# Engineering a minibinder against a potato inhibitor I-type protein

An exposed protein strand poses a particular chemical problem. Its backbone already makes hydrogen bonds with water, so a binder must replace those bonds while also fitting the neighboring side chains. Here the target is a serine protease inhibitor of the potato inhibitor I family, from Brassicales, and the binder has 87 residues. All structures and binding effects described here are predicted by computation, and none has been measured.

Target sequence: MQNKCPTVGPKCEFCACSGKACQSRFPGLKVEWPELIGVSGIEAKKKIESDNPYVTAFIYPQDVIYVRAISCCNRVLLYVPNDNCPNGPVITRPIVG

Starting binder sequence: GPFNFSAYVDSEDLKIKNVLLNVTIRKDGELFVIELSNGKVLTFPAEIMYYKGRLIIEVDDNGEEKEIEFEISKKLFLELAKFVLSQ

In silico complex, binder last:
């Protein structure tokens, strides 16, 4: 499952926040990982899920068009190059929600 | 009003393999409802994805989470996205 692209994972837990705006929901835990830009998608997923046990990281190829009107506080989305998914370098700032 | 289109539908979870169906999507409360011309009715939140020529939606079918895919153009996907975001 986590070796497939796009990855699939648990059902969305809806929230009205993203990134730092979610901090109060995760006291003492990380909600953003700017240091993971350029890190392999698989390694970034491991680090994120270790740092915040309430979230699952999803790895998407960059050509995925993901449209939502909701934030999911149990998810972090990682985008990697199409031709190297899921192991390619993370392109975008990983944040909760 | 509802959003309507026809597409080839695939879903392992729903046992649909490349079947051309008429699709109606409408907002119902906080969720969207998909009605397929084969009689199947599904729901999903305001969240849709497009990849390699396919609309991909994670739907609820009587409490079970399932995946369904539709072969559609990117243009049609973007029209659907505008509909979803405007509701």
């Amino acid at each position: 499952m986590q070796n497939k692209c796009p990855t699939v994972g648990p059902k969305c837990e809806f929230c009205a926040c993203s990134g730092k705006a979610c901090q109060s929901r995760f006291p003492g835990l990380k909600v953003e990982w700017p240091e993971l830009i350029g890190v392999s998608g698989i390694e970034a997923k491991k680090k994120i899920e270790s740092d915040n046990p309430y979230v699952t990281a999803f790895i998407y190829p960059q050509d995925v068009i993901y449209v939502r009107a909701i934030s999911c506080c149990n998810r972090v989305l990682l985008y990697v190059p199409n031709d190297n998914c899921p192991n390619g370098p993370v392109i975008t700032r990983p944040i909760v929600g | 009003g509802p959003f309507n289109f026809s597409a080839y539908v695939d879903s392992e979870d729903l046992k649909i393999k490349n079947v051309l169906l008429n699709v109606t999507i409408r907002k119902d409360g906080e969720l969207f409802v998909i009605e397929l011309s084969n009689g199947k009715v599904l729901t999903f939140p305001a969240e849709i994805m497009y990849y390699k020529g396919r609309l991909i939606i994670e739907v609820d079918d009587n409490g079970e989470e399932k995946e369904i895919e539709f072969e559609i153009s990117k243009k049609l996907f973007l029209e659907l996205a505008k509909f979803v975001l405007s509701q």

In the starting model, binder A46, I48 and Y50 form backbone hydrogen bonds with target A69, V67 and I65, laying the binder's fifth strand alongside a target strand. Binder E47 hydrogen-bonds to target Y66 and forms a salt bridge with target R75, while a binder helix covers target I65 and V67. Each candidate is made from, and compared with, the best design so far, called the incumbent. Mutations always refer to the binder.

## A46V and E47Y

Seemingly, the A46V/E47Y variant has lower predicted affinity than the incumbent. The loop valine keeps its backbone bond to target A69 and adds contact with target F14 and I70. On the fifth strand, Y47 gives up the hydrogen bond to target Y66 and trades the salt bridge with target R75 for a hydrogen bond. Binder E58 pairs with R75 instead, but the new contacts apparently do not make up for the losses.

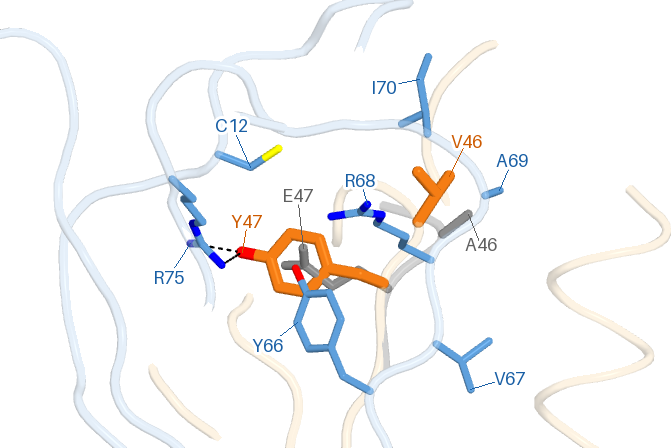
A46V and E47Y near target Y66, A69, I70 and R75, with old side chains gray, new ones orange and target residues blue. Throughout, dashed lines are the polar contacts of just the one model drawn; the text counts only contacts that most of the models share.

## A46I and Y50E

When the A46I/Y50E variant is assessed, it is predicted to bind far less strongly than the incumbent. No reliable bound arrangement emerges, so new contacts cannot be described. Both positions normally bond to the target backbone. Added bulk at 46 or a charge replacing the ring against target I65 could disturb that pairing.

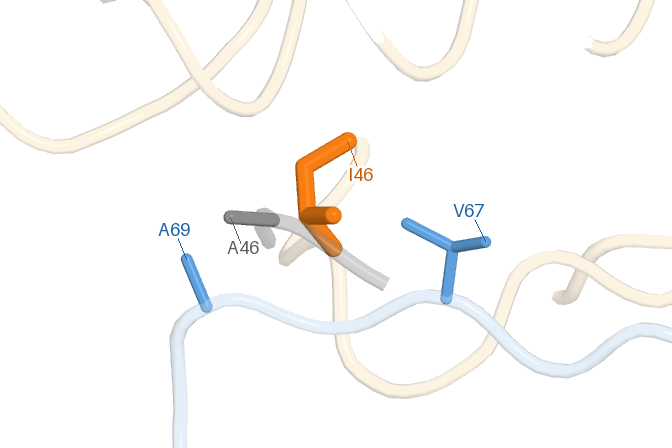
A46I near target V67 and A69, with the variant laid onto the earlier design's pose.

## E58Q and E65P

According to the structural model, E58Q with E65P increases binding. On the sixth strand, E58 only grazed target V8, whereas Q58 contacts target V8 and F58 and hydrogen-bonds to the backbone of target T7. On the seventh, P65 leaves target K11 and rests against target G9 and P10. Neutral side chains may suit this uncharged stretch of loop better than carboxylates, although the two effects cannot be separated. Both mutations enter the new incumbent.

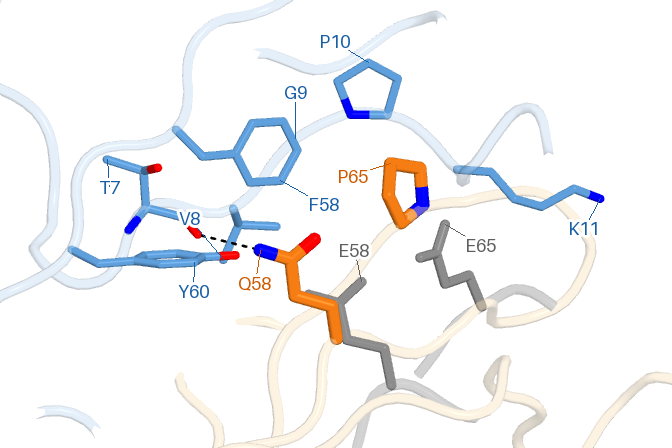
E58Q and E65P beside target T7, V8, G9, P10 and F58.

## E47D and Y50F

The E47D/Y50F variant loses a great deal of predicted affinity. Aspartate retains the bonds to target Y66 and R75, but the shorter side chain no longer touches target R68 and I70, and binder A46 loses its backbone bond to target A69. F50 keeps the tyrosine's contacts with target I65. This suggests that reach matters at 47 as well as charge, though the missing hydroxyl at 50 may contribute.

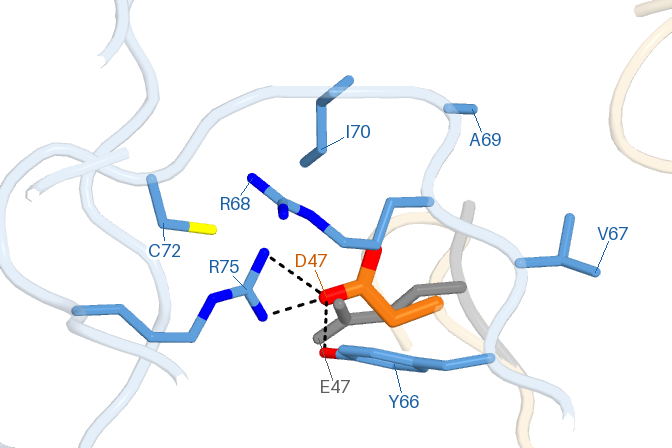
E47D among target Y66, R68, I70 and R75.

## A46M and E47K

For this binder, A46M with E47K is predicted to hinder binding severely, and the model cannot place the variant with confidence. Lysine would put a positive charge where glutamate paired with target R75, making repulsion plausible. Methionine might also crowd the backbone pairing with target A69.

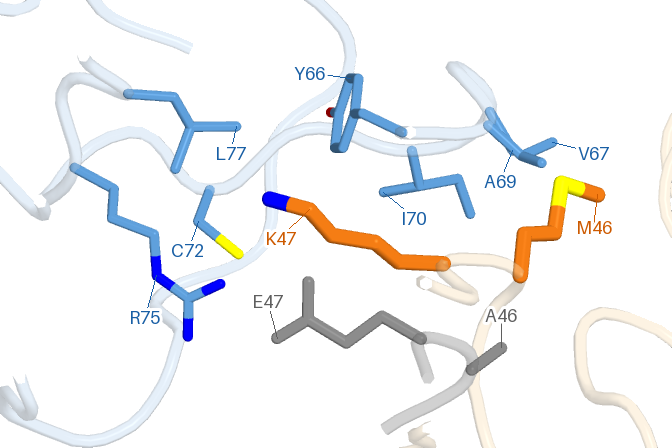
A46M and E47K near target Y66, A69, I70 and R75.

## M49N and L85M

The modelled affinity of the M49N/L85M variant appears lower than the incumbent's. N49, on the fifth strand, still meets target Y60, V64 and Y66, while M85, on the helix, extends its contact from target V67 to R68 and A69. The contacts alone do not explain the decline. One possibility is that a polar amide is a poor substitute for methionine in largely hydrophobic surroundings.

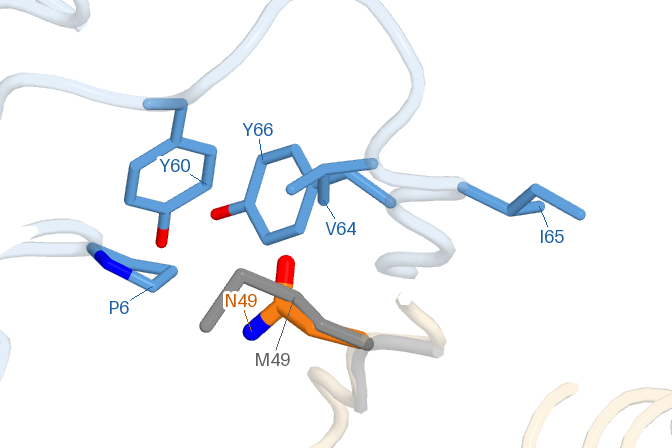
M49N against target Y60, V64 and Y66.

## E67Y

On assessment, the E67Y variant is predicted to bind more strongly than the incumbent. The seventh-strand glutamate formed a salt bridge with target K4 and touched target V8. Tyrosine gives up that bridge but lies along target P6, T7 and V8 and hydrogen-bonds to the T7 backbone. Binder Q58 shifts its own bond from target T7 to G9, and binder P65 leaves target P10. Broader coverage of the loop seems to outweigh the lost charge pair, and E67Y is carried forward.

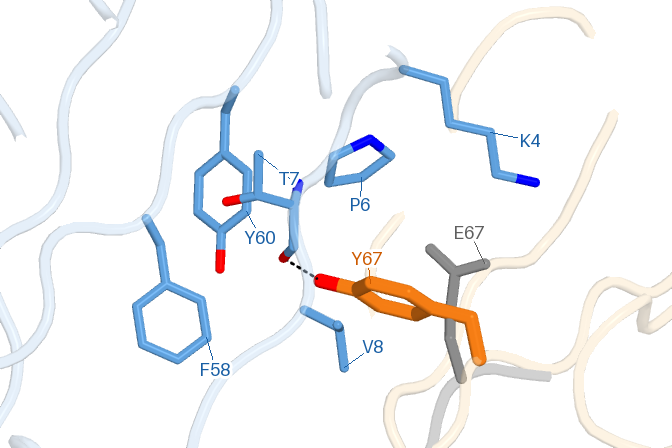
E67Y beside target K4, P6, T7 and V8.

## E47K and Q58N

In the structural model, E47K with Q58N sharply decreases binding, leaving no dependable picture of the complex. Lysine again removes the acidic partner of target R75, and asparagine may be too short to reach the backbone of target G9. The similar result with the earlier lysine variant casts suspicion on E47K without isolating it.

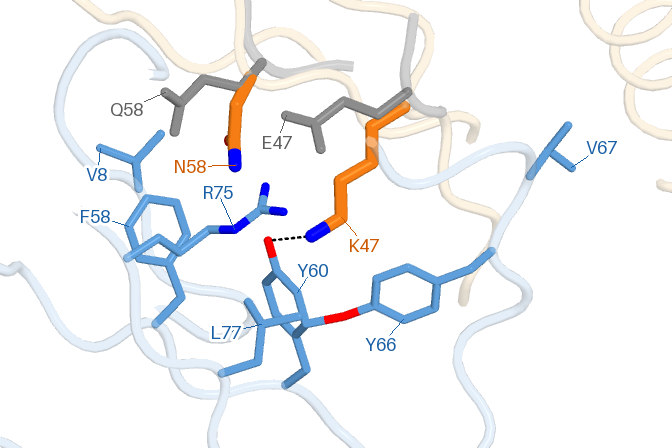
E47K and Q58N near target V8, F58, Y66 and R75.

## E47W and Y67M

The E47W/Y67M variant suffers a large loss of predicted affinity. Tryptophan contacts target F58, Y60, R68 and R75, but abandons target Y66 and I70 and cannot form the salt bridge. M67 still touches target P6 and V8, without the backbone bond to T7. Both mutations thus exchange directed polar interactions for nonpolar contact, which may account for the loss.

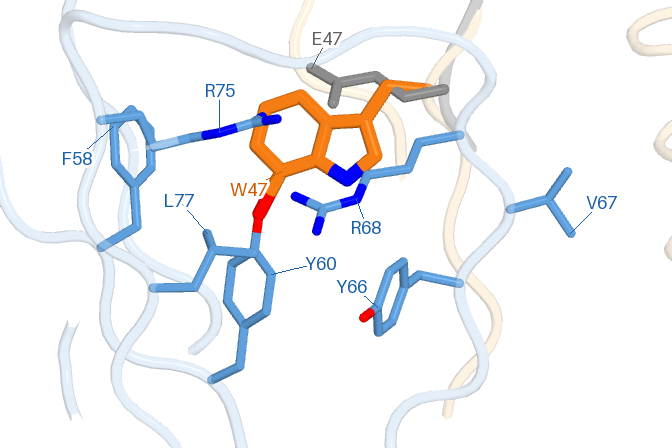
E47W among target F58, Y60, Y66, R68 and R75.

## E47G and Y51R

Together, E47G and Y51R are expected to hinder binding greatly. Glycine has no side chain to offer target Y66 or R75, and the neighboring backbone bond from binder A46 to target A69 disappears. Further along the strand, R51 keeps the tyrosine's contacts with target P61, D63 and V64, loses target N82, and adds a salt bridge to D63. That bridge is evidently not enough to offset the other changes.

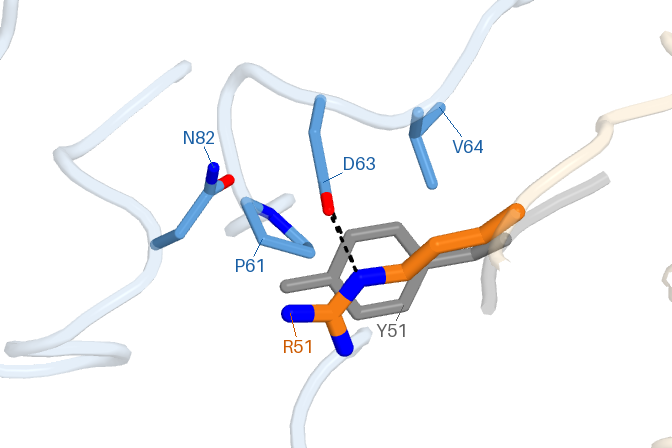
Y51R beside target P61, D63, V64 and N82.

## E47A and P65A

Compared with the incumbent, the E47A/P65A variant seems to have lower predicted affinity. A47 still touches target Y66, R68 and I70 but loses both polar bonds, and A65 only skims target V8 and G9, where proline made firmer contact. The decline is milder than with E47D/Y50F, which kept the salt bridge, so charge at 47 cannot by itself explain these results.

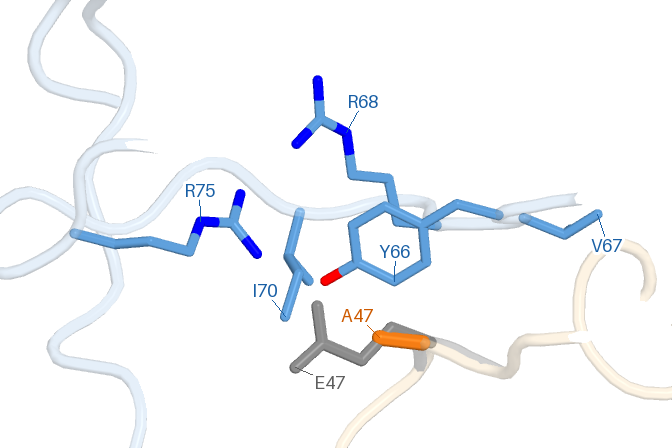
E47A near target Y66, R68, I70 and R75.

## A46T and E47L

Evaluated for binding, the A46T/E47L variant is predicted to be far weaker than the incumbent, and its position on the target is uncertain. Leucine cannot make glutamate's bonds to target Y66 and R75, while threonine adds a branch beside the backbone bond to target A69. Either change could be responsible.

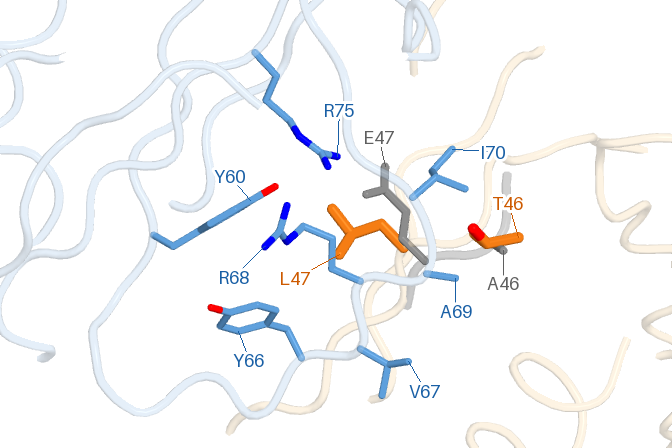
A46T and E47L near target Y66, A69, I70 and R75.

## Y67R and L85T

The structural model indicates that Y67R with L85T increases binding. Arginine contacts target K4, P6 and V8, and hydrogen-bonds to the backbone of target C5 and P6 in place of T7. It brings a positive charge close to K4, but binder E69 now forms a salt bridge with that lysine, which may ease the repulsion. T85 largely withdraws from target V67 and A69, and binder P45 gains contact with target F14. The arginine's bonds offer a plausible explanation, though its effect is not isolated. Both mutations join the incumbent.

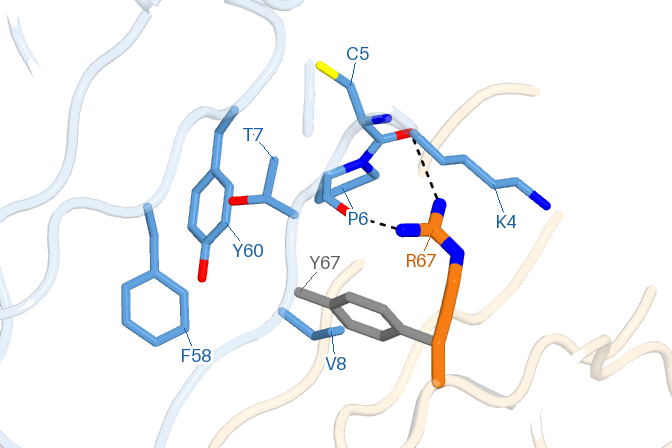
Y67R along target K4, C5, P6 and V8.

## K74E

The K74E variant roughly keeps its predicted affinity. Lysine and glutamate both rest against target I65 from the binder helix. Since reversing the charge makes little difference, the contact probably depends on the methylene groups that both side chains possess. The incumbent retains K74.

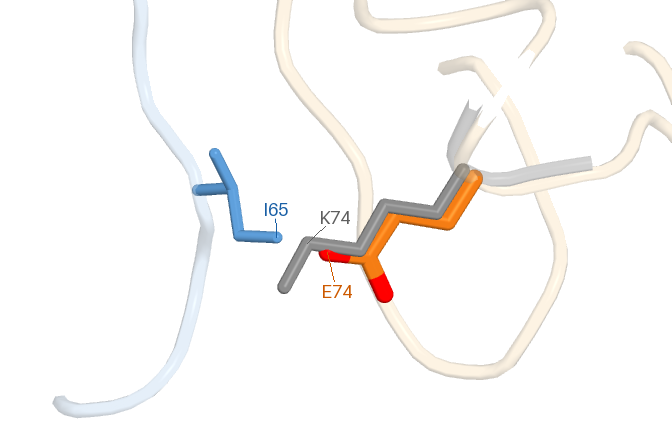
K74E against target I65.

## K74N and F77W

For this binder, K74N with F77W is predicted to hinder binding considerably. The shorter N74 loses steady contact with target I65. W77 still meets target I65 and V67, but binder A81 leaves V67 and binder P45 leaves target F14. The larger ring may push the helix away from the strand, although the shortening at 74 could also matter.

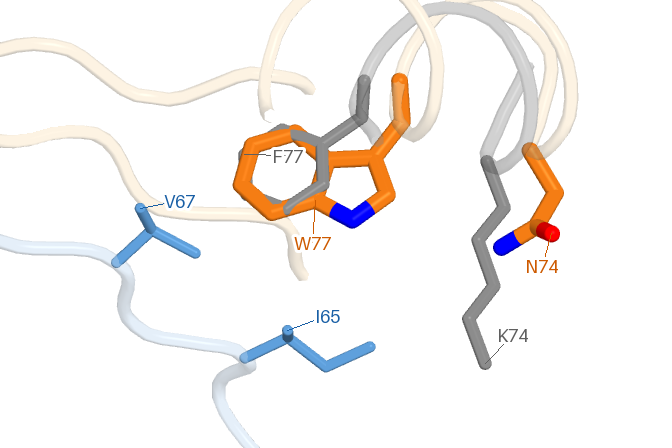
K74N and F77W facing target I65 and V67.

## D60E and F77H

The D60E/F77H variant apparently has much lower computed affinity than the incumbent. On the sixth strand, E60 adds a salt bridge to the existing contact with target K11. H77, however, scarcely reaches target I65 and V67. A smaller, more polar ring probably covers these aliphatic residues poorly, and the new charge pair does not rescue the candidate.

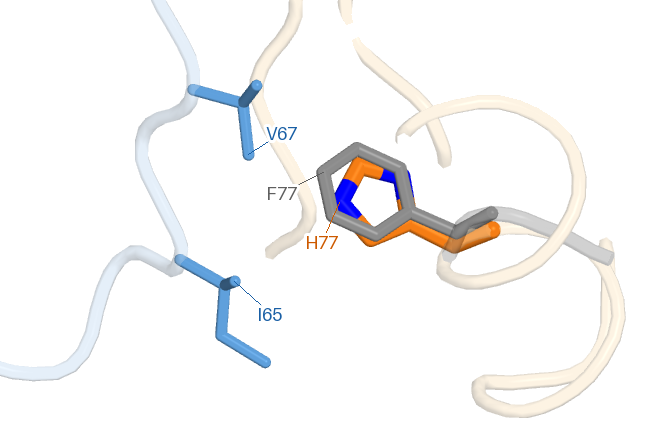
F77H facing target I65 and V67.

## P45V and R67Q

With binding as the test, the P45V/R67Q variant is predicted to be weaker than the incumbent. V45, in the loop before the fifth strand, keeps target I70 but loses F14. Q67 retains only target V8, giving up the backbone bonds to C5 and P6. Binder Q58 also leaves V8 and moves its hydrogen bond from target G9 to T7. A looser hold on the target's N-terminal loop is a likely cause.

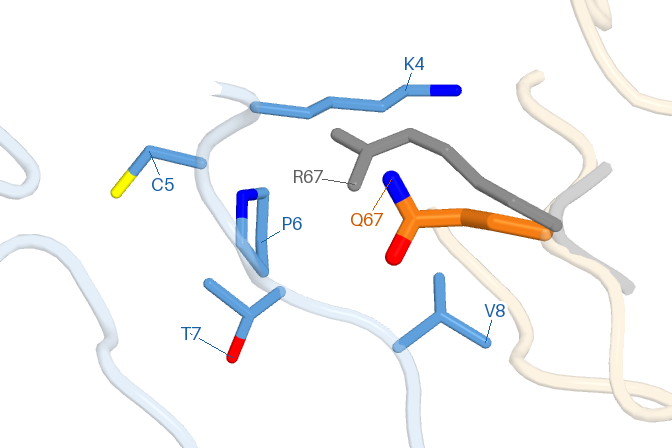
R67Q beside target K4, C5, P6, T7 and V8.

## P45F

According to the model, P45F decreases binding. Despite its size, phenylalanine touches only target I70, whereas proline also met target F14. The backbone bond to target A69 passes from binder A46 to E47, and binder A81 loses target V67. Proline's compact, constrained ring may help hold this loop in a shape suited to the strand pairing.

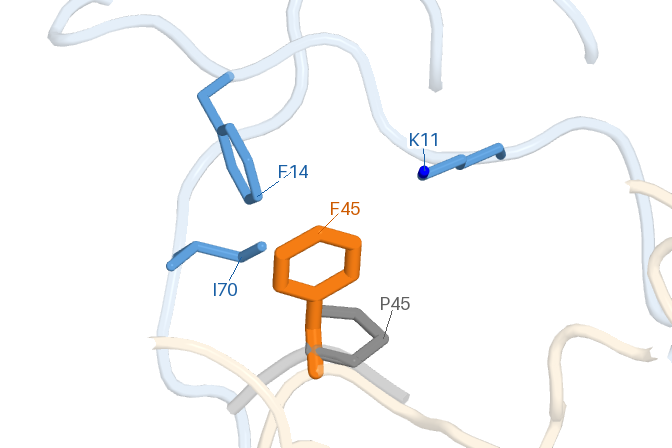
P45F near target K11, F14 and I70.

## R67H and E69Q

The R67H/E69Q variant retains about the same predicted affinity. H67 lies along target P6, T7 and V8 and bonds to the T7 backbone, much as tyrosine did. Its seventh-strand neighbor Q69 loses the salt bridge to target K4, but the arginine's like charge near K4 is gone too, so the effects may cancel. The incumbent is unchanged.

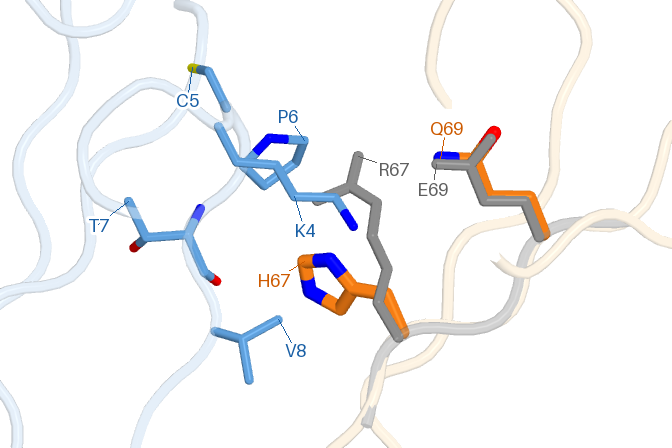
R67H and E69Q near target K4, P6, T7 and V8.

## The resulting design

The best design overall carries E58Q, E65P, E67R and L85T relative to the start. It is predicted to bind far better than the starting binder, and its interface is modelled with confidence.

Final binder sequence: GPFNFSAYVDSEDLKIKNVLLNVTIRKDGELFVIELSNGKVLTFPAEIMYYKGRLIIQVDDNGEPKRIEFEISKKLFLELAKFVTSQ

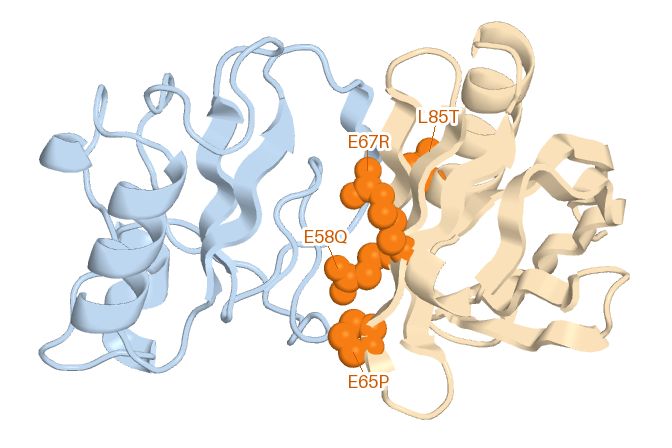
The final complex, with the target pale blue, the binder pale orange and side chains that differ from the start as orange spheres.

## What the target asks of a binder

The predictions favor preserving the backbone pairing of binder positions 46, 48 and 50 with target A69, V67 and I65. Proline is preferred at 45 and alanine at 46. Glutamate at 47 combines bonds to target Y66 and R75 with the length to touch R68 and I70. Every candidate replacing it fares worse, though each carries a second mutation. Methionine at 49 and tyrosines at 50 and 51 supply nonpolar contact, and on the same qualified evidence are best kept.

On the helix, the predictions favor phenylalanine at 77 against target I65 and V67, over either tryptophan or histidine. Position 74 accepts lysine or glutamate, and a large side chain at 85 appears dispensable.

The predicted gains center on the target's loop from K4 to G9. They favor glutamine at binder 58, proline at 65, and a residue at 67 that both covers target P6 and V8 and hydrogen-bonds to the loop backbone, such as arginine accompanied by E69, histidine or tyrosine. They argue against a positive charge facing target R75, added bulk at 45 or 46, and any trade of close strand or helix contact for an extra salt bridge.